Antibody side chains at a thioredoxin interface

The starting design is an antibody Fv that sits against loops and neighboring helices of thioredoxin from Mycoplasmopsis.

Target sequence: MFQEINTDEFKQNVLPNNKGKFILVFHALWCPPCRQFKNPLTELAEKDGVQVYRINVDENPSLAAEYRVSSIPAWFIYNNGEVAYNGGGYLPYEEIKKVFDSVK

Starting design: VH: EVQLVESGGSVVQPGRALRLSCAASGITSSSYYMYWVRQAPGKGLEWLGYIIIKTGVAYYADSVKGRFTISRDNSKNTLYLQMNSLRIEDTAVYYCAKGTIIEDDDVIEMEVWGQGTTVTVSS VL: QSVLTQPRSVSGSPGQSVTISCTGTSSDVKISDSVSWYQQHPGKAPKFMIYDVSKRASGVPDRFSGSKSGNTASLIISGLQAEDEADYYCSSRAGIWTWVFGGGTQLTVL

Predicted complex (target, then binder):
Amino acid sequence: MFQEINTDEFKQNVLPNNKGKFILVFHALWCPPCRQFKNPLTELAEKDGVQVYRINVDENPSLAAEYRVSSIPAWFIYNNGEVAYNGGGYLPYEEIKKVFDSVK
Amino acid sequence: EVQLVESGGSVVQPGRALRLSCAASGITSSSYYMYWVRQAPGKGLEWLGYIIIKTGVAYYADSVKGRFTISRDNSKNTLYLQMNSLRIEDTAVYYCAKGTIIEDDDVIEMEVWGQGTTVTVSS
Amino acid sequence: QSVLTQPRSVSGSPGQSVTISCTGTSSDVKISDSVSWYQQHPGKAPKFMIYDVSKRASGVPDRFSGSKSGNTASLIISGLQAEDEADYYCSSRAGIWTWVFGGGTQLTVL
């Protein structure tokens, strides 16, 4: 499932209730590589059943600052309630899937 | 057709405050970005900051952070620039500009511009 | 201080082509994919010309085009006309919440 969420949804709903593996992605509407990354992430969500959560940094500056986001797209693979991988930039579907599957 | 009209520019002394307005007409979406840009006499364009109209969250250039505040009144389709502690180097023509969010989450930034309002800071 | 460097001036004759460059100014500052170009005639407000490096604004003639290679964006004006004489500014992101203009280029049509 691919979802656009805000800070409150992430902190109050996603983090407390998702003990599995998921991707958190920071983006903005003005970011061309972020727009390109939507397709691989959608593919990952639809083909592989991956939970993908996306945060707009313009609308959620405090969360972006908390994660020390300095360039976008920025993305974090969570496992068991903790960040297990910190990545950045566009990856095609095969590559983001490979990275996601490598996280235990 | 979107049109932007700035107002409120005047001659003021250093240390004083001034509020500029930018009235927008022809707006058909509640989701867009607004910008303030200035141009000192004989100089280039200087970006000052922007605001997300939907949320009211604003961001600023370092040169004006802490002294200038960008805000809006969505009921009037009006953008504001509150300028405090004015300095001689703030003398400029001040423009507002509008960005548009279009299909596929694409943004056209600073697409529409006003004609400007002049602020002169002198003693 | 602009993080984007443009030539101070360029010139060309009617019918020729000119290129105006816009380059990031530090070794680690790169020009983004959100590059826009603006035309400004004396005493007038800036006019939006190009966005996202190469996309023309509505109503802008095909003789205006944009490109990017490495850390340099370019505005190319072909088939120069007298009305193209103006100042040209590039703009790009300087950080995730900041936007900057280049210093501007004065185009003279001789």

Numbering runs sequentially along each chain. All structures and binding outcomes here are computed predictions, not measurements.

Heavy Y33, Y50 and Y59 and light W97 hydrogen-bond to target D58. The third loops of both chains gather around target L29 and W30, while binder aspartates form salt bridges with target R35, K38 and R54. Each candidate is compared with the baseline, the best design so far, and its swaps carry forward only if it improves on that design.

The first candidate, heavy Y33F, is computed to be unfavorable. Phenylalanine keeps the ring but lacks the hydroxyl that bonds to target D58, which suggests that this bond helps hold the starting arrangement. The candidate has no reliable pose, so its new contacts are unknown.

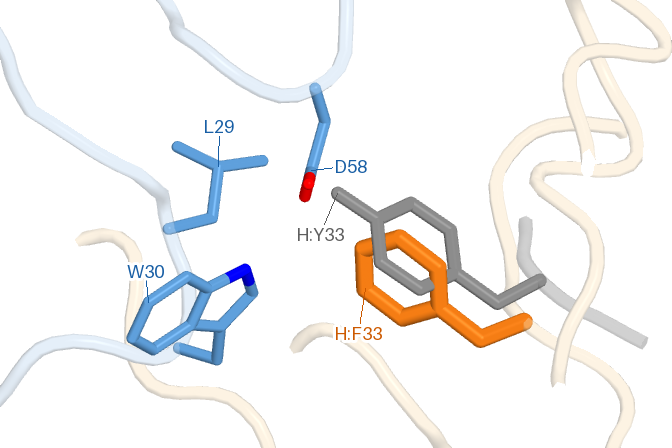
Heavy Y33F near target L29, W30 and D58, with the old side chain gray, the new one orange and target residues blue. These views use one predicted model apiece and draw its polar contacts as dashes; the discussion ignores those that don't recur across predictions.

Heavy Y50D with light W97V is expected to reduce affinity sharply. Both original aromatics bond to target D58, and the tryptophan also lies against target V57, P61 and A64. No dependable pose emerges. Plausibly, aspartate repels D58 and valine leaves nonpolar surface uncovered, but the effects cannot be separated.

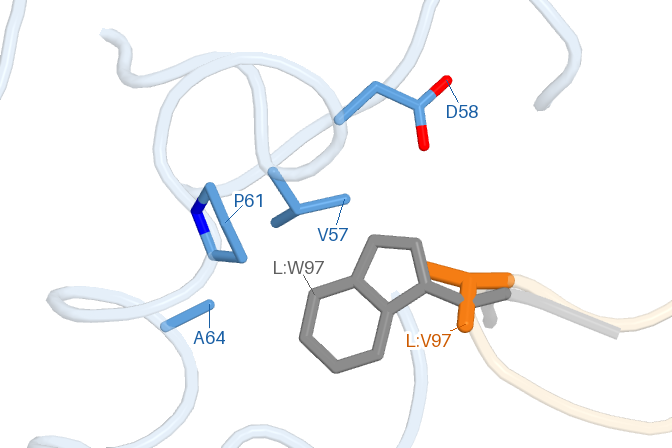
Light W97V, laid onto the baseline pose, with target V57, D58, P61 and A64.

Heavy I52A is predicted to be damaging. The isoleucine rests against target D58, and a lone methyl group probably cannot fill the same space, although the new placement is uncertain. Even a charged residue can offer useful surface for packing.

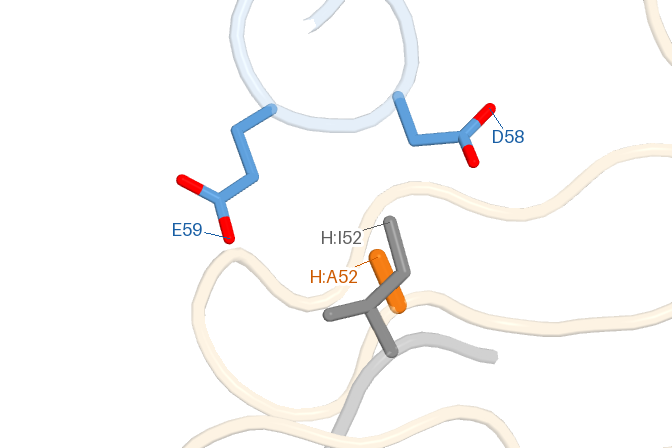
Heavy I52A beside target D58 and E59.

A candidate combining light S34M, R93L and I96W is expected to be a weaker binder. In the baseline, S34 grazes target W30 and P32, R93 lies along W30, and I96 meets target W30, S70 and S71. The larger methionine and tryptophan may crowd this region, but without a trustworthy pose that remains a guess.

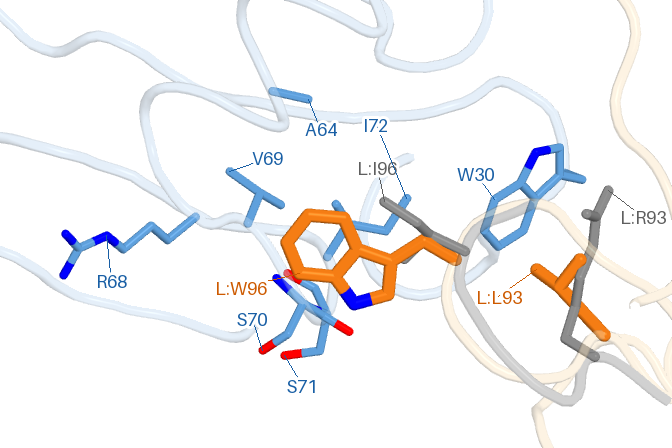
Light I96W and R93L, laid onto the baseline pose, near target W30 and V69 through I72.

Heavy Y59R, heavy E109V and light R93W together are predicted to be tolerated, with no clear gain. The arginine only brushes target D58, giving up the tyrosine's backbone hydrogen bond, and the valine loses touch with target W30. The new tryptophan spreads over target W30, P32 and P33, and heavy Y50 gains a bond to W30, while the salt bridges from heavy D105 and D106 disappear. Gains and losses appear to cancel, and the baseline stays.

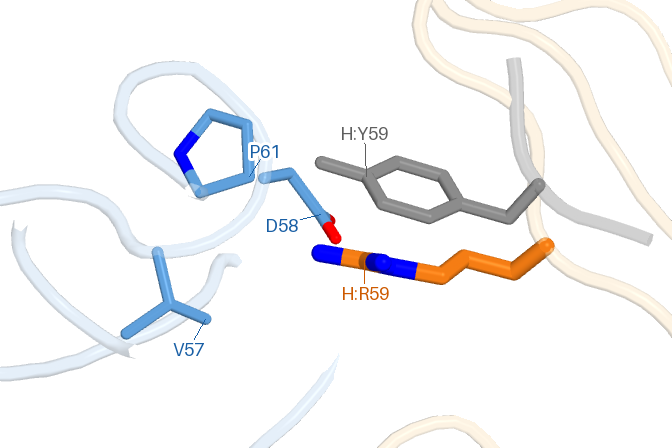
Heavy Y59R with target V57, D58 and P61.

Pairing heavy I52Y with light D52W is computed to be unfavorable, and the complex cannot be modelled with confidence. Tyrosine may be too bulky for the isoleucine's place beside target D58, while tryptophan cannot keep the aspartate's salt bridge to target R35. Either could be responsible.

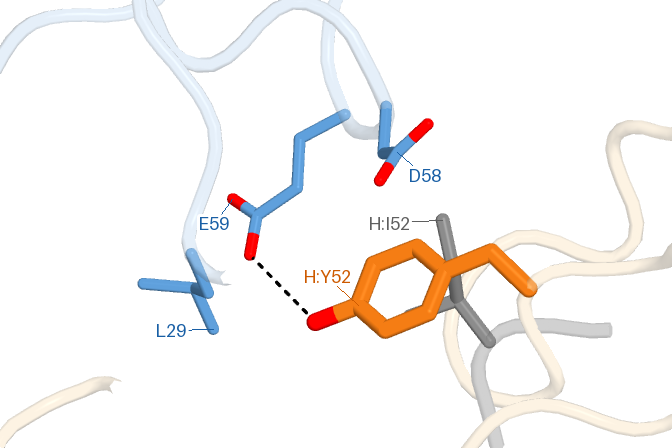
Heavy I52Y near target L29, D58 and E59.

Heavy Y33T plus heavy D105E is expected to reduce affinity. Threonine has a hydroxyl but is probably too short to reach target D58. Glutamate keeps the charge that pairs with target K38 and R54, though on a longer arm. The pose is too uncertain to show which contacts survive.

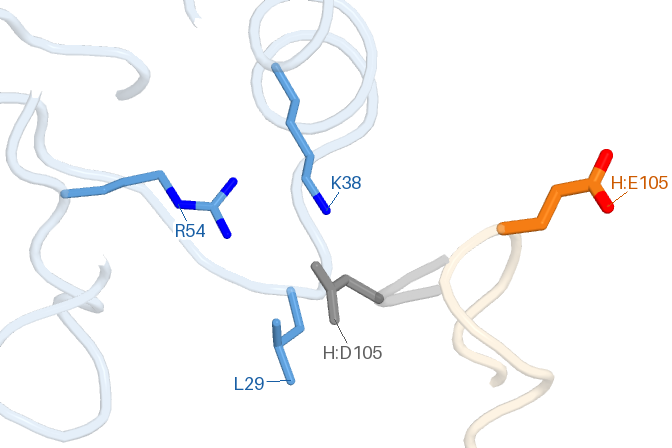
Heavy D105E, laid onto the baseline pose, with target L29, K38 and R54.

With heavy Y33N alone, the candidate is expected to be a much weaker binder. Asparagine can donate hydrogen bonds, but it lacks tyrosine's reach toward target D58 and its broad ring. No firm pose is found, but since this is costlier than phenylalanine, the ring's bulk probably matters too.

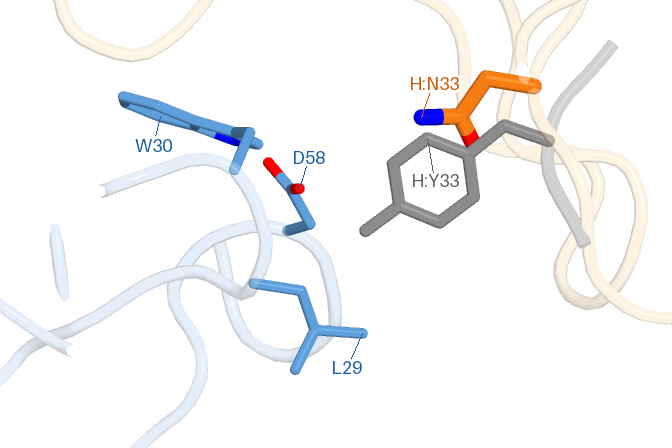
Heavy Y33N near target L29, W30 and D58.

Heavy I52P with light W97F is predicted to be damaging. Proline may distort the loop that meets target D58. Phenylalanine offers less surface to target V57, P61 and A64 and has no indole NH for hydrogen bonding. These are inferences, as the candidate's position is unresolved.

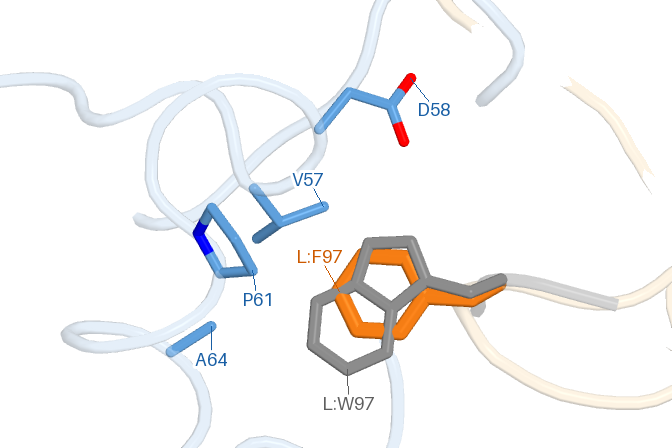
Light W97F with target V57, D58, P61 and A64.

The combination of heavy Y33T, heavy Y59W and light S34T is computed to be strongly unfavorable. It replaces tyrosines that bond to target D58, with Y59 also touching target P61, and adds a methyl group near target W30. No convincing pose results, and disturbing several partners of D58 at once is a plausible cause.

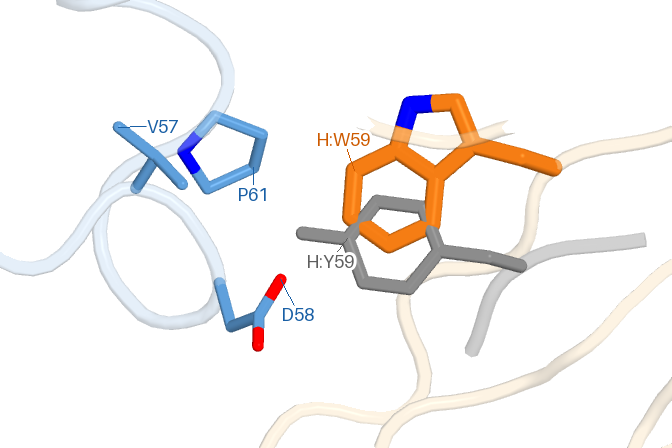
Heavy Y59W with target V57, D58 and P61.

Heavy M110E is expected to enhance affinity, and it becomes the baseline. Neither residue makes lasting contact with the target, so the effect seems indirect, perhaps through the shape of the third heavy loop. Heavy I102 now meets target R35, heavy D104 takes over the bridge to target K38 from D105, and heavy I101 leaves target L29. Heavy Y33 also trades its bond to target D58 for packing against target W30.

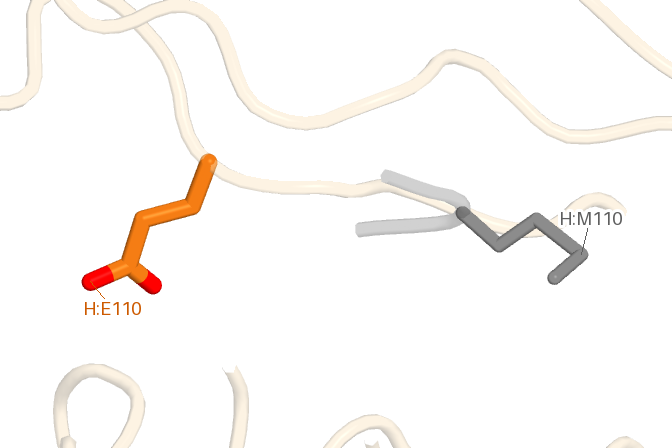
Heavy M110E, with the old binder laid onto the new pose and no target residue close enough to draw.

Heavy S31D is predicted to be tolerated, leaving the baseline unchanged. The serine only skims target L29, and the aspartate lands near the similarly charged target E59. Any repulsion appears small, perhaps because this edge is open to water.

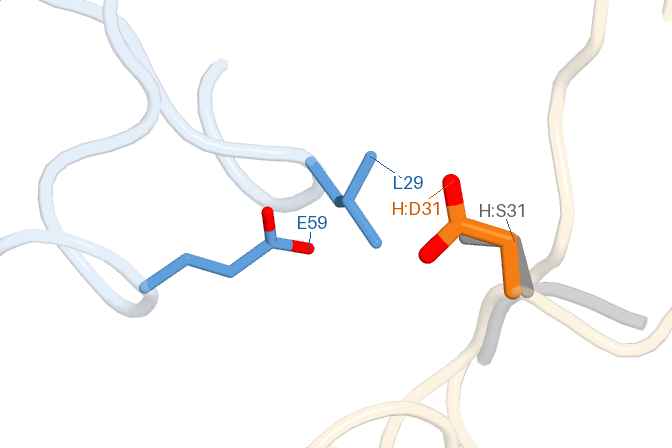
Heavy S31D near target L29 and E59.

A candidate carrying heavy Y33H, heavy D105V and light D33S is expected to be a weaker binder. Histidine barely reaches target W30, where tyrosine made good contact. Valine drops the aspartate's faint contacts with target R35 and N39, and serine only grazes target P33, against which light D33 rested. Thinner packing overall is the likely cost.

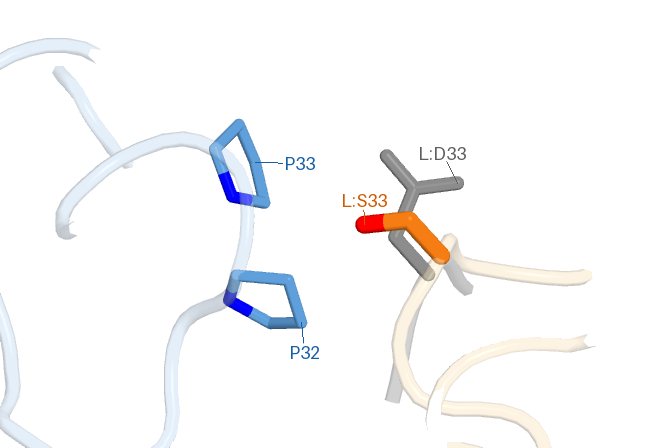
Light D33S beside target P32 and P33.

Light W99F is computed to be neutral and is not carried forward. The tryptophan touches target W30, whereas the smaller phenylalanine makes no persistent contact. That particular contact seems to contribute little here.

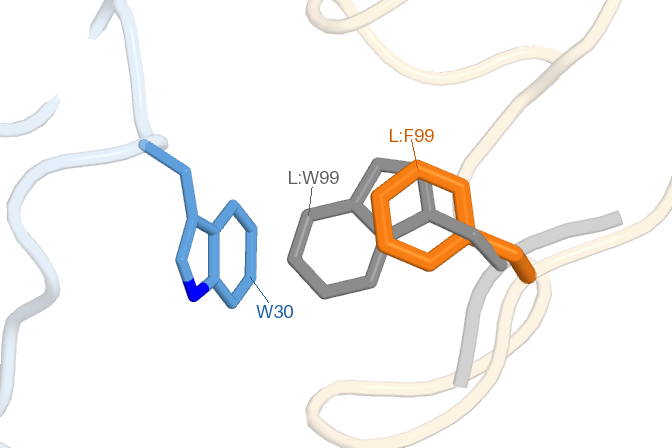
Light W99F with target W30.

Heavy Y33F together with heavy E109I is predicted to be advantageous, giving a new baseline. Neither new side chain holds a contact with the target. Instead, heavy Y32 moves against target L29 and bonds to target D58, and heavy K54 reaches target E59. Heavy Y50, I102 and D104 lose contacts with target D58, R35 and K38, respectively.

Recall that Y33F alone is computed to be unfavorable in the starting design. In the M110E background the tyrosine no longer bonds to target D58, so its hydroxyl may be dispensable, although the gain cannot be assigned to either swap.

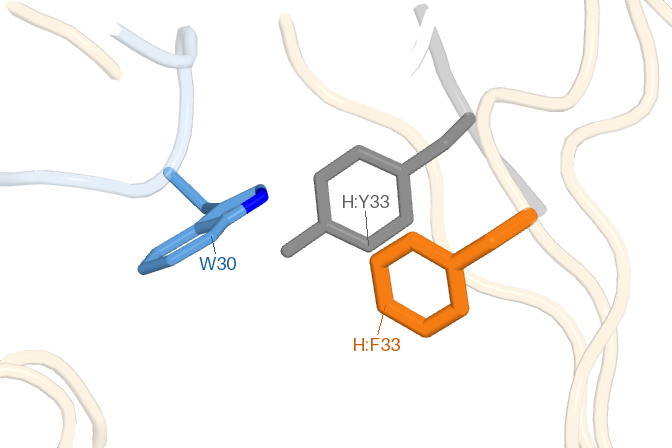
Heavy Y33F near target W30.

Light I96V is expected to reduce affinity. The isoleucine spans target V57 and V69 through I72, while valine, one carbon shorter, misses S71 and I72. Heavy Y32 and K54 also lose their new contacts, suggesting that a small change here shifts how the whole Fv sits.

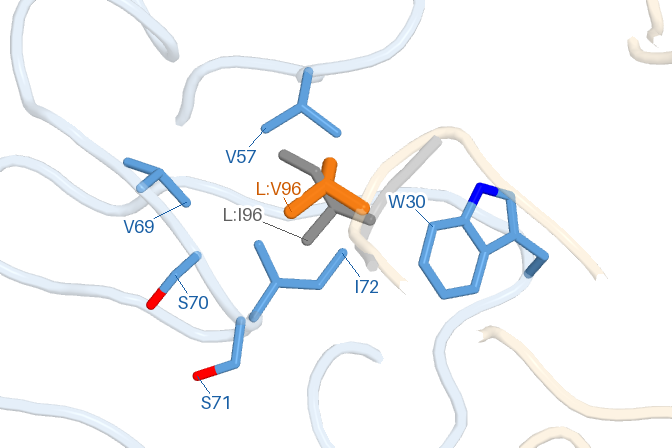
Light I96V with target W30, V57 and V69 through I72.

Heavy S30N, heavy G99F and light R93K together are computed to be strongly favorable, and all carry forward. The phenylalanine lies against target W30, where glycine offered nothing. Lysine keeps the arginine's contact with W30, and asparagine, like serine, stays clear of the target. Heavy Y32 adds contact with W30 and a bond to target N56, and heavy Y50 settles back against target D58, though light I96 leaves target I72. Fuller enclosure of W30 is an attractive explanation, but no candidate isolates G99F.

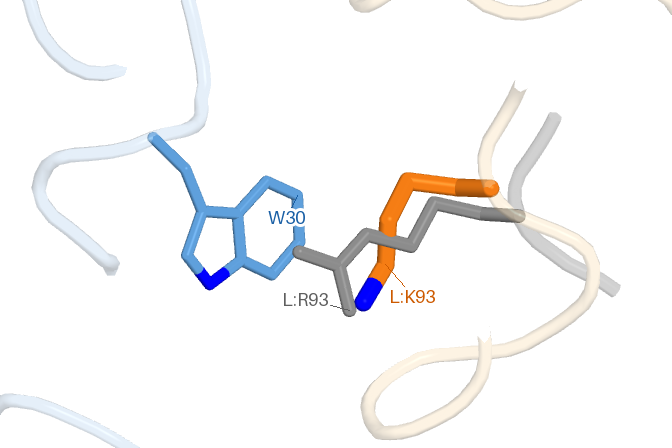
Light R93K beside target W30.

This candidate is the best overall and is expected to be a much stronger binder than the start, with a confidently modelled interface. It carries heavy S30N, Y33F, G99F, E109I and M110E, and light R93K.

Final design: VH: EVQLVESGGSVVQPGRALRLSCAASGITSNSYFMYWVRQAPGKGLEWLGYIIIKTGVAYYADSVKGRFTISRDNSKNTLYLQMNSLRIEDTAVYYCAKFTIIEDDDVIIEEVWGQGTTVTVSS VL: QSVLTQPRSVSGSPGQSVTISCTGTSSDVKISDSVSWYQQHPGKAPKFMIYDVSKRASGVPDRFSGSKSGNTASLIISGLQAEDEADYYCSSKAGIWTWVFGGGTQLTVL

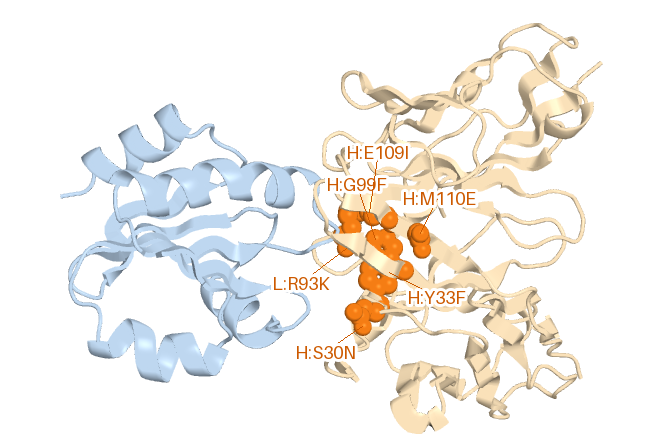
The final complex, with the target pale blue, the binder pale orange and side chains that differ from the start as orange spheres.

The predictions favor a binder organized around target W30 and D58. W30 suits aromatic rings and long side chains, supplied by heavy Y32 and F99 and light K93. D58 suits hydrogen bonds from tyrosines, here heavy Y32, Y50 and Y59, with a branched hydrophobic residue such as heavy I52 alongside. Light W97 bonds to the backbone of target V57 and covers P61 and A64, and light I96 is preferred over valine near target V69. At the edges, heavy K54 pairs with target E59 and light D52 with target R35, while salt bridges to target K38 and R54 appear dispensable.

The predictions argue against shrinking heavy I52 or light I96, placing small polar residues at heavy position 33, or replacing several partners of target D58 together. They also favor attention to residues that never touch the target, such as heavy E110, because these can change which contacts their neighbors make.